User: What surface does this 69-residue minibinder cover on its target, an S1 RNA-binding domain-containing protein from Nostoc?

Target: MALGEFDASWYSQRRIELNKQYGLRENFIERRTPYNHSASAKARLKTLKLGQLVDGTIHGIKSYGVFINIGGYYALLHITAISQQSVEHPQQIFQVGEWVRAIITGIDVEKGRVSLSTSDLEVEPGDMLKDPLRVYEKAEEMAARYHQKVVFKLESE

Starting binder: DMEEELFYDNFDEFDRYAEAGDREKLRELFRNEEVVSIFDEIAKDATDPEILFKLELFYEVRRFFESEQ

The two are predicted to dock like this:
């Protein structure tokens, strides 16, 4: 027989067992000063909306994406959202400290999560690989199209 | 470290859905490339027992959903 479906009571028991296996005390948490959990960051988050065009500065580059400071808040531009064409590594396009313009494609106020895209701002697939400044120049027009295709559809459903 | 901050935030979301038995939210989370990328990167060189614990829980639960295409 196949394994059963995921079950919440299995999870609750498994979490207890695994916690003991790792020798962890309940409620033990070691934390650093958060980037996005300050009062000012939470206030900034409330001003952000799906489909909004934002300017930012590249804060950090990872193999899976770039962290962008969008003025009081830090967001992620995932590698799959950089261009409609395949991107091998974000450093092909971006350097730390560089100005960037992107569109908000995901926002969860409760979770404090903001996702960005430059691929949705491309006029032609691969424009971010060829000429990022051109993408940013056309960004207002492309953001308006994104709003009509995606934001309007979500609101009408 | 922003990567670790996001890891803990994402785990808390996962833990809440798993605790509630919300399979639809779990599927959505496991398909979120941003979430999975962070967990996979953290997993490459994690040594902290709390992080290892969270990683193992996350991946064990994900196995229930991996046969879904």
């Amino acid at each position: 027989m196949a394994l059963g479906e995921f079950d919440a009571s299995w999870y609750s028991q498994r979490r207890i067992e695994l916690n003991k296996q790792y020798g962890l005390r309940e409620n033990f948490i070691e934390r650093r000063t958060p980037y996005n959990h300050s009062a000012s960051a939470k206030a900034r988050l409330k001003t952000l909306k799906l489909g909004q065009l934002v300017d930012g500065t590249i804060h950090g580059i990872k193999s899976y994406g770039v962290f962008i400071n969008i003025g009081g808040y830090y967001a992620l531009l995932h590698i799959t959202a950089i261009s409609q064409q395949s991107v091998e590594h974000p450093q092909q396009i971006f350097q730390v400290g560089e100005w960037v313009r992107a569109i908000i494609t995901g926002i969860d106020v409760e979770k404090g999560r903001v996702s960005l895209s430059t691929s949705d701002l491309e006029v032609e697939p691969g424009d971010m690989l060829k000429d990022p400044l051109r993408v940013y120049e056309k960004a207002e027009e492309m953001a308006a199209r994104y709003h009509q295709k995606v934001v309007f559809k979500l609101e009408s459903e | 470290d922003m990567e670790e901050e996001l890891f803990y935030d994402n785990f808390d979301e996962f833990d809440r859905y798993a605790e509630a038995g919300d399979r639809e939210k779990l599927r959505e989370l496991f398909r979120n490339e941003e979430v999975v990328s962070i967990f996979d990167e953290i997993a490459k060189d994690a040594t902290d027992p709390e992080i290892l614990f969270k990683l193992e829980l996350f991946y064990e639960v994900r196995r229930f959903f991996e046969s879904e295409q």

Expert: It spans two patches. One runs along the target's N-terminal region, including Phe6, Tyr11, Arg15, Leu18 and Tyr22. The other centres on strands and loops bearing Tyr64, Phe67, Leu76, His78 and Arg113. All structures and binding outcomes here are computed predictions, not laboratory measurements.

User: Binder Ala18, in helix 1, rests against target Phe6 and Tyr11. Does the alanine 18 to phenylalanine variant retain less predicted affinity than the starting design?

Expert: Yes, far less. No reliable bound arrangement emerges, which suggests there is too little room for a ring here.

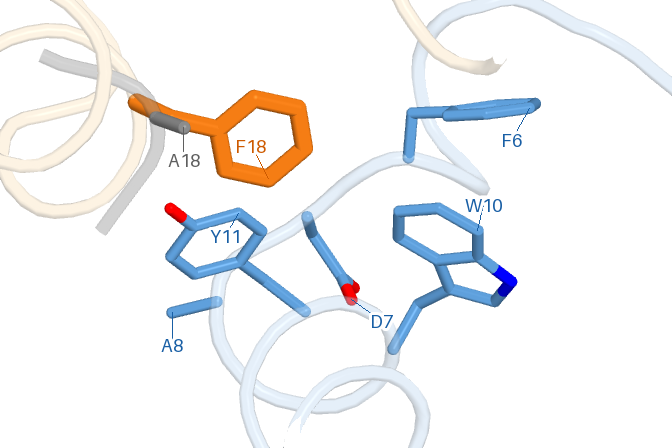
Alanine 18 to phenylalanine, with the old side chain gray, the new one orange, and target residues including Phe6 and Tyr11 blue. Only one of the repeated predictions is pictured each time, with dashes for its possible hydrogen bonds; some don't hold up in repeat predictions, and the text doesn't count them.

User: Binder Leu52, in helix 4, touches target Tyr22. Is binding lost with leucine 52 to phenylalanine?

Expert: Yes, predicted binding declines. The ring still meets Tyr22, but helix 1 loses contacts, including a salt bridge to target Arg113. The extra bulk may nudge the whole binder.

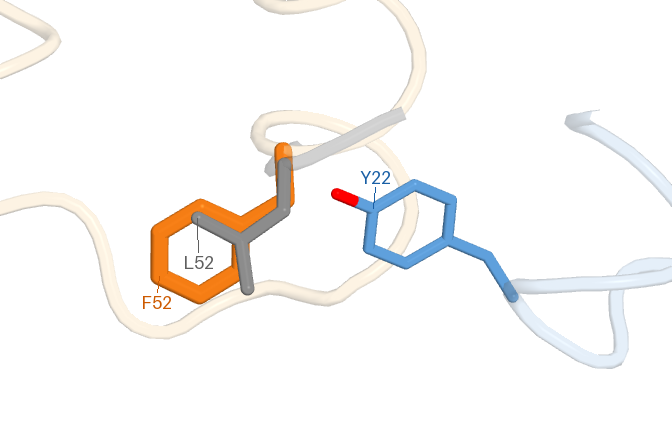
Leucine 52 to phenylalanine, beside target Tyr22.

User: Binder Asn10, in helix 1, only grazes target Arg113. Would the asparagine 10 to aspartate variant bind less well?

Expert: No, it is predicted to bind better, and it becomes the running best. Asp10 forms salt bridges with target Lys111 and Arg113. That arginine also gains contacts with binder Leu6 and Glu34 while giving up its bridge to Glu13. Adding negative charge with little change in size probably suits this basic spot.

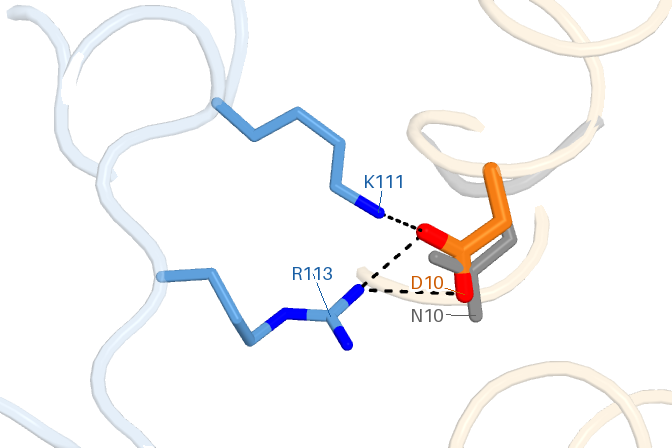
Asparagine 10 to aspartate, with target Lys111 and Arg113.

User: Binder Leu6, in helix 1, lies against target Phe67 and Arg113. Can leucine 6 to aspartate be regarded as beneficial?

Expert: No, it is predicted to be highly detrimental. Asp6 finds no lasting partner, the binder shifts, and its Met2 leaves target Phe67 and Tyr74. Despite the nearby arginine, this site seems to need nonpolar packing.

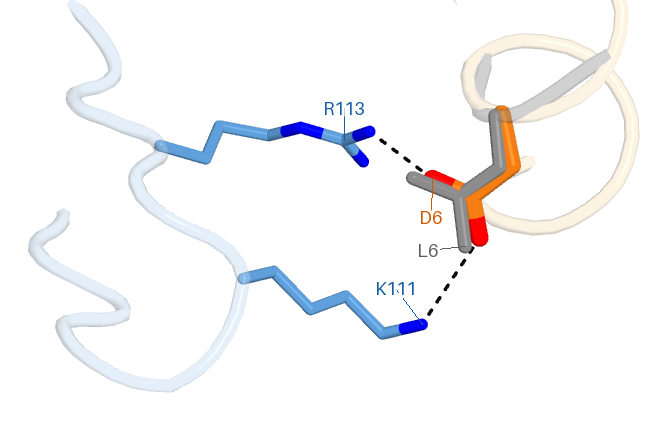
Leucine 6 to aspartate, with target Lys111 and Arg113 and the old binder overlaid on the new pose.

User: Binder Leu6 touches target Phe67 and Arg113, binder Asp10 pairs with target Lys111 and Arg113, and binder Asp15 engages target Tyr11 and Arg15. Would leucine 6 to isoleucine, aspartate 10 to glutamate and aspartate 15 to asparagine together make the binder better?

Expert: Probably not; it looks far worse. Ile6 and Glu10 make no stable contact. Asn15 keeps its hold on Tyr11 but trades the Arg15 salt bridge for a hydrogen bond. Even conservative swaps can apparently spoil a fit, though their effects cannot be separated here.

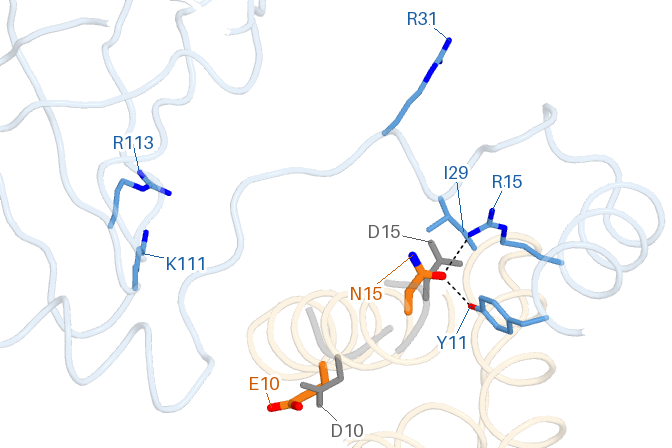
Aspartate 15 to asparagine and aspartate 10 to glutamate, with target Tyr11, Arg15, Lys111 and Arg113.

User: Besides Asp10 with its salt bridges, the binder has Asp12 skimming target residues 30 to 32, and Leu57 in helix 4 nestled among target Tyr11, Arg14, Arg15 and Leu18. Is combining aspartate 10 to glutamate, aspartate 12 to tyrosine and leucine 57 to phenylalanine likely to strengthen binding?

Expert: No, it is expected to weaken it greatly, and no dependable complex is predicted. Crowding at position 57 is plausible, but any of the three mutations could contribute.

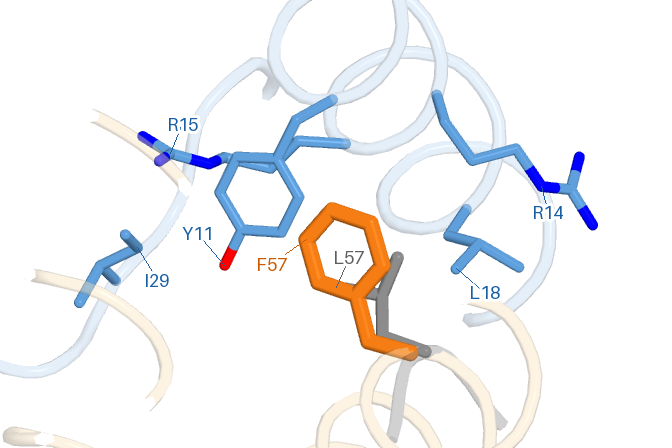
Leucine 57 to phenylalanine, among target Tyr11, Arg14, Arg15 and Leu18.

User: Binder Lys44, in helix 3, just brushes target Ser63. Does the lysine 44 to glycine variant retain less affinity than the running best?

Expert: Yes, it is predicted to retain less. Gly44 has no consistent target contact. With so little contact to lose, the cost may come from glycine destabilizing the helix.

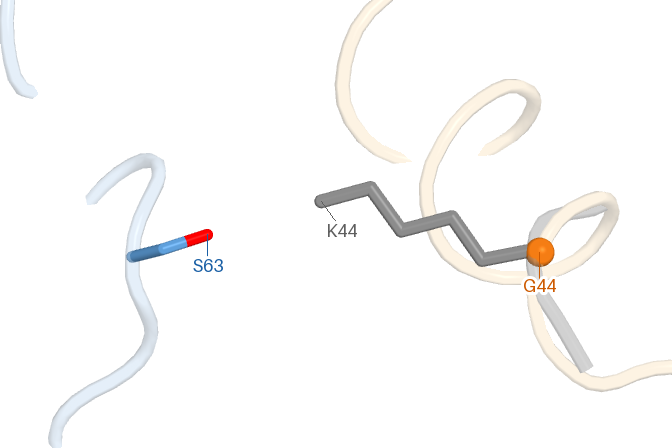
Lysine 44 to glycine, near target Ser63.

User: Binder Glu13, in helix 1, bridges to target Lys111 but sits near the target's similarly charged Asp108. Is binding lost with glutamate 13 to methionine?

Expert: Yes, modelled binding declines. Methionine still leans on Lys111 but cannot pair with its charge, so the bridge probably outweighs the repulsion.

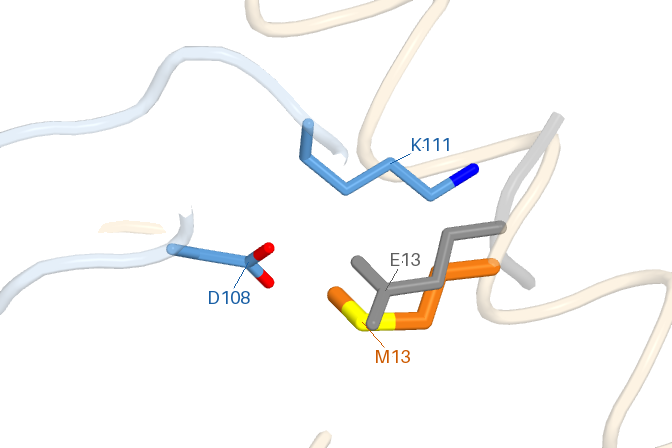
Glutamate 13 to methionine, with target Asp108 and Lys111.

User: Binder Asp9, in helix 1, forms a salt bridge with target Arg32. Would the aspartate 9 to glycine variant bind less well?

Expert: No, about as well in the prediction, and the mutation is not kept. Gly9 makes only glancing contact with target Lys111, so the Arg32 bridge appears dispensable.

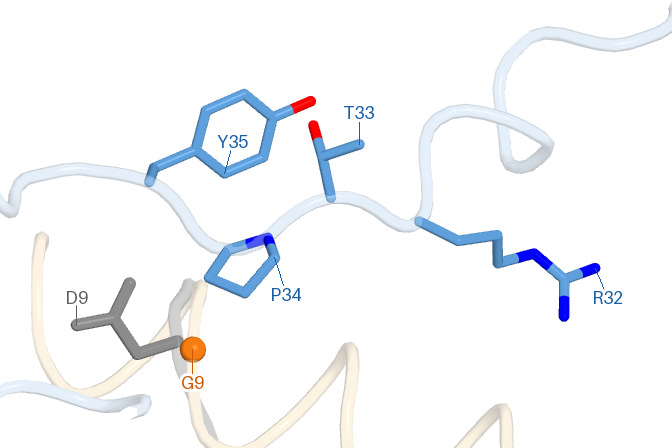
Aspartate 9 to glycine, near target Arg32, Pro34 and Tyr35.

User: Binder Phe53, in helix 4, contacts target Arg15, Leu18, Asn19, Tyr22, Leu24 and Phe28. Can phenylalanine 53 to isoleucine be regarded as beneficial?

Expert: No, the computed effect is severely detrimental. Isoleucine reaches only Leu18 and Tyr22, and binder Glu56 loses its bridge to target Arg14. The pocket probably needs the broad ring to fill it.

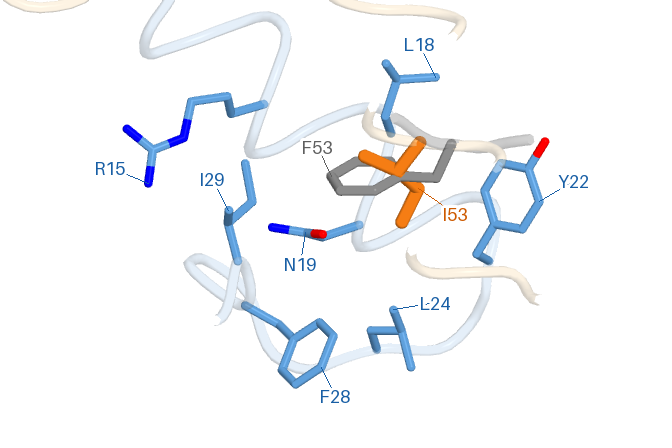
Phenylalanine 53 to isoleucine, among target Arg15, Leu18, Asn19, Tyr22, Leu24 and Phe28.

User: Binder Glu5 touches target Tyr35, and binder Glu33 hydrogen-bonds to target His78 and Thr80. Binder Glu56 bridges to target Arg14 and meets Leu18 and Tyr22 there too. Would glutamate 5 to aspartate, glutamate 33 to lysine and glutamate 56 to isoleucine make the binder better?

Expert: Probably, yes, and all three enter the running best. Asp5 touches target Pro34 and hydrogen-bonds to the Tyr35 backbone. Lys33 keeps its backbone bond to His78 and lies against Thr80. Ile56 gives up the polar bonds but sits against Leu18 and Tyr22, a surface that may prefer a nonpolar partner. The credit belongs to the set.

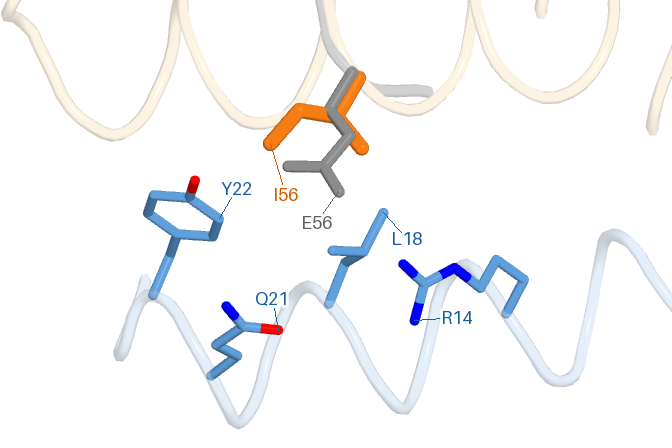
Glutamate 56 to isoleucine, with target Arg14, Leu18 and Tyr22.

User: Binder Glu34, in helix 3, touches target Leu76 and His78, bridges to Arg113 and hydrogen-bonds to Ser115. Is glutamate 34 to phenylalanine likely to strengthen binding?

Expert: No, it is predicted to weaken it. The ring keeps only the Leu76 contact, which probably cannot repay the lost polar bonds.

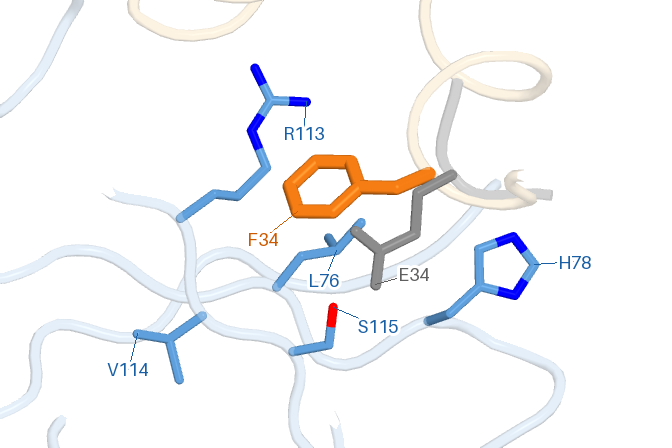
Glutamate 34 to phenylalanine, with target Leu76, His78, Arg113 and Ser115.

User: Binder Leu6 lies on target Phe67 and Arg113, binder Tyr8 touches target Arg31, and binder Glu60 pairs with target Arg14. Does a variant with leucine 6 to lysine, tyrosine 8 to threonine and glutamate 60 to arginine retain less affinity?

Expert: Yes, far less by prediction, with no trustworthy placement on the target. Two of the mutations put positive charge near target arginines, so repulsion is a reasonable guess, though neither is tested alone.

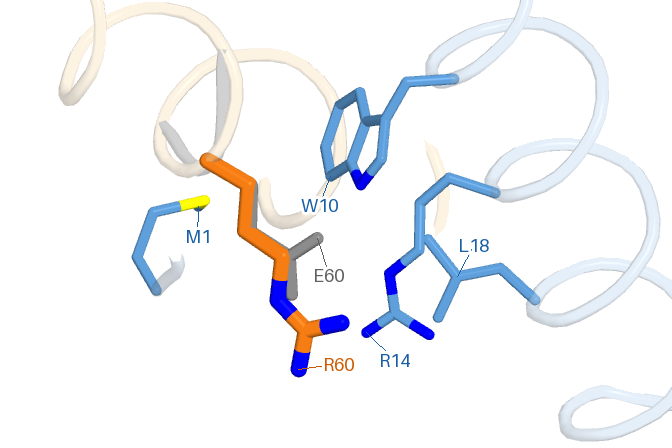
Glutamate 60 to arginine, overlaid on the earlier design's pose, with target Trp10, Arg14 and Leu18.

User: Binder Glu13 pairs with target Lys111, binder Ala20 scarcely reaches target Ala8, and binder Ile38 rests on target Tyr64. Is binding lost with glutamate 13 to serine, alanine 20 to tryptophan and isoleucine 38 to aspartate?

Expert: Yes, predicted binding falls sharply. Ser13 and Asp38 lack stable contacts, and Trp20 still only skims Ala8. The binder moves, and its Met2 loses its aromatic neighbours on the target. Removing both a salt bridge and nonpolar packing may be responsible.

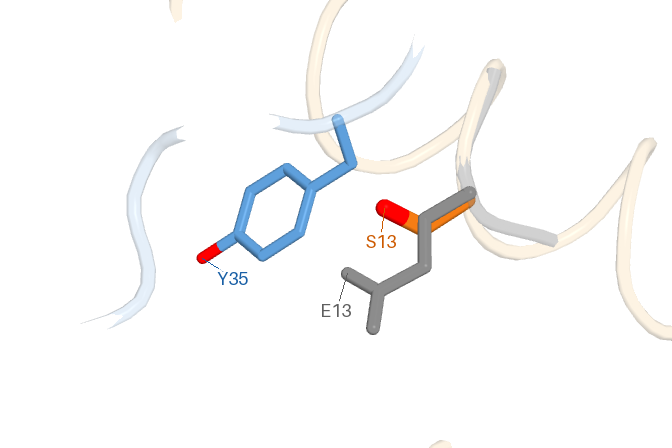
Glutamate 13 to serine, with target Tyr35 and the old binder overlaid on the new pose.

User: Binder Leu6 still sits against target Phe67 and Arg113. Would the leucine 6 to phenylalanine variant bind less well than the running best?

Expert: No, it is expected to bind better, and it is carried forward. The ring keeps both contacts and adds target Leu76. It probably fills this largely nonpolar site more completely, consistent with aspartate faring poorly here.

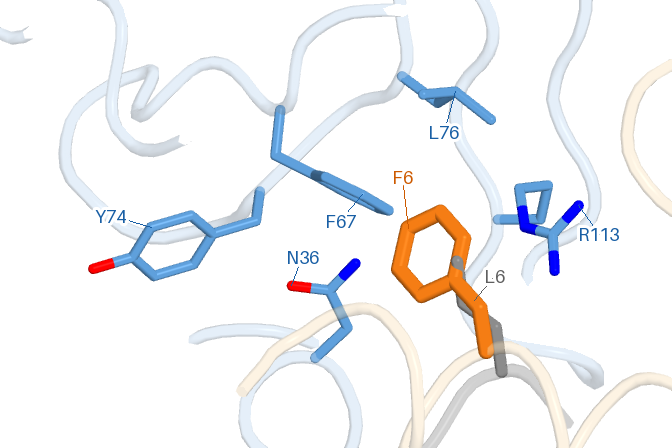
Leucine 6 to phenylalanine, with target Phe67, Leu76 and Arg113.

User: In binder helix 2, Leu26 touches target Phe6 and Leu29 grazes target Lys111, while Glu41 in helix 3 meets target Tyr64. Can leucine 26 to methionine, leucine 29 to tyrosine and glutamate 41 to isoleucine be regarded as beneficial?

Expert: No, together they are predicted to be detrimental. Met26 and Ile41 keep the same partners, and Tyr29 gains a hydrogen bond to Lys111. Binder Glu3 and Phe14 lose touch with target Phe67 and Tyr11, respectively, but the contacts offer no clear explanation.

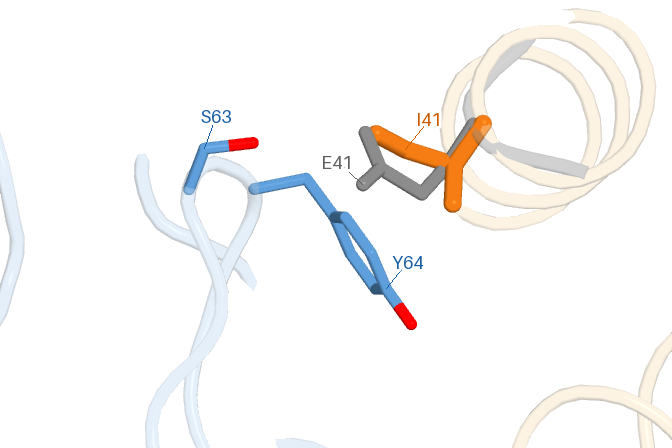
Glutamate 41 to isoleucine, beside target Ser63 and Tyr64.

User: Binder Ser37, in helix 3, touches target Tyr64 and hydrogen-bonds to target His78. Would serine 37 to arginine make the binder better?

Expert: Probably not; it looks much worse. Arg37 settles on no partner, the binder is displaced, and its Glu3 loses bonds to target Lys62 and Tyr64. Arginine is probably too long for the space.

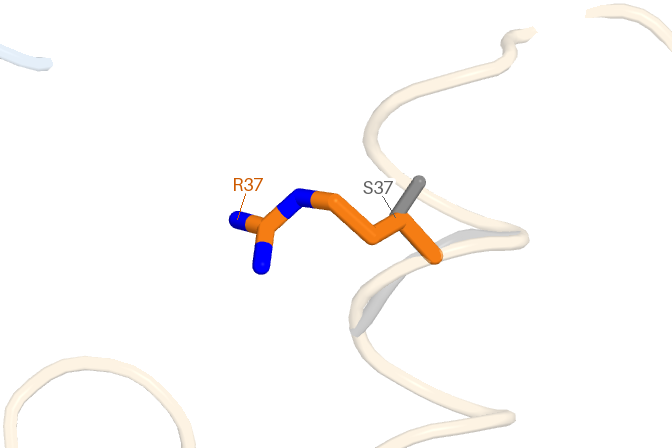
Serine 37 to arginine, with the old binder overlaid on the new pose and no target residue near enough to draw.

User: Binder Phe6 contacts target Phe67, Leu76 and Arg113, binder Glu34 bonds to target Arg113 and Ser115, and binder Ile56 meets target Leu18 and Tyr22. Is combining phenylalanine 6 to tryptophan, glutamate 34 to arginine and isoleucine 56 to valine likely to strengthen binding?

Expert: No, it is predicted to weaken it greatly. Trp6 and Val56 keep their partners, but Arg34 holds only the Ser115 bond, and binder Lys33 loses its backbone bond to target His78. Charge reversal beside Arg113 is a likely contributor, although it is not isolated.

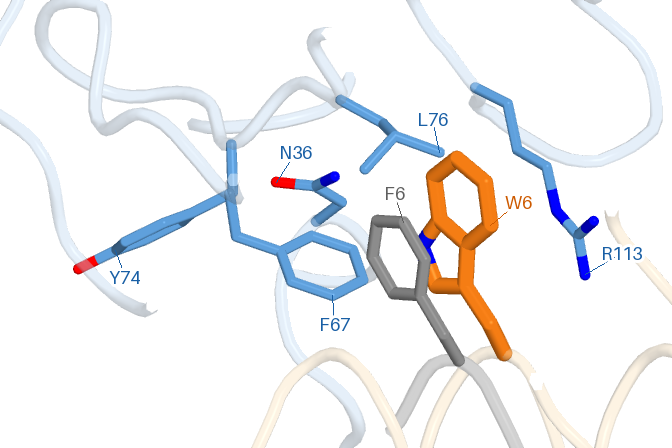
Phenylalanine 6 to tryptophan, with target Phe67, Leu76 and Arg113.

User: Which design is best overall?

Expert: The one carrying glutamate 5 to aspartate, leucine 6 to phenylalanine, asparagine 10 to aspartate, glutamate 33 to lysine and glutamate 56 to isoleucine. It is predicted to bind far better than the start, with a confidently modelled interface.

Final binder: DMEEDFFYDDFDEFDRYAEAGDREKLRELFRNKEVVSIFDEIAKDATDPEILFKLILFYEVRRFFESEQ

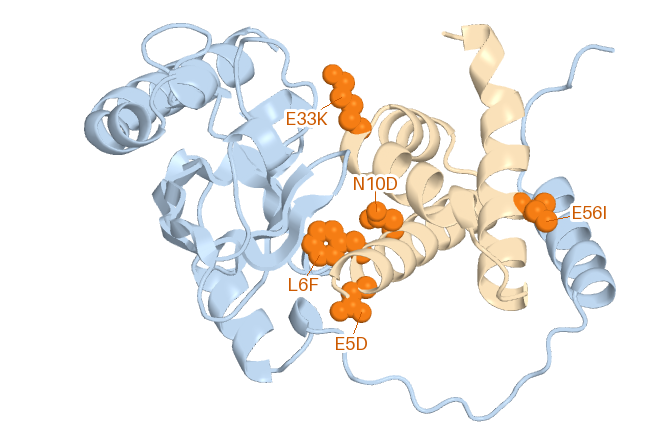
The whole final complex, with the target pale blue, the binder pale orange, and side chains that differ from the start as orange spheres.

User: What does this target want from a binder?

Expert: On the strand patch, the predictions favor phenylalanine at binder position 6, against target Phe67 and Leu76. They also favor the binder's acidic Asp10, Glu13 and Glu34 around target Lys111 and Arg113, and its small Ser37 beside target Tyr64 and His78.

On the N-terminal patch, they favor the binder's compact Ala18, aliphatic Leu52 and broad aromatic Phe53. Binder Ile56 is supported only together with Asp5 and Lys33. Binder Leu57, Val61, Phe64 and Phe65 supply further nonpolar contact, though none is tested alone.

The predictions argue against bulk at binder positions 18 and 37, a smaller side chain at 53, aspartate at 6 and glycine at 44. More tentatively, they disfavor positive charge facing target Arg14 or Arg113.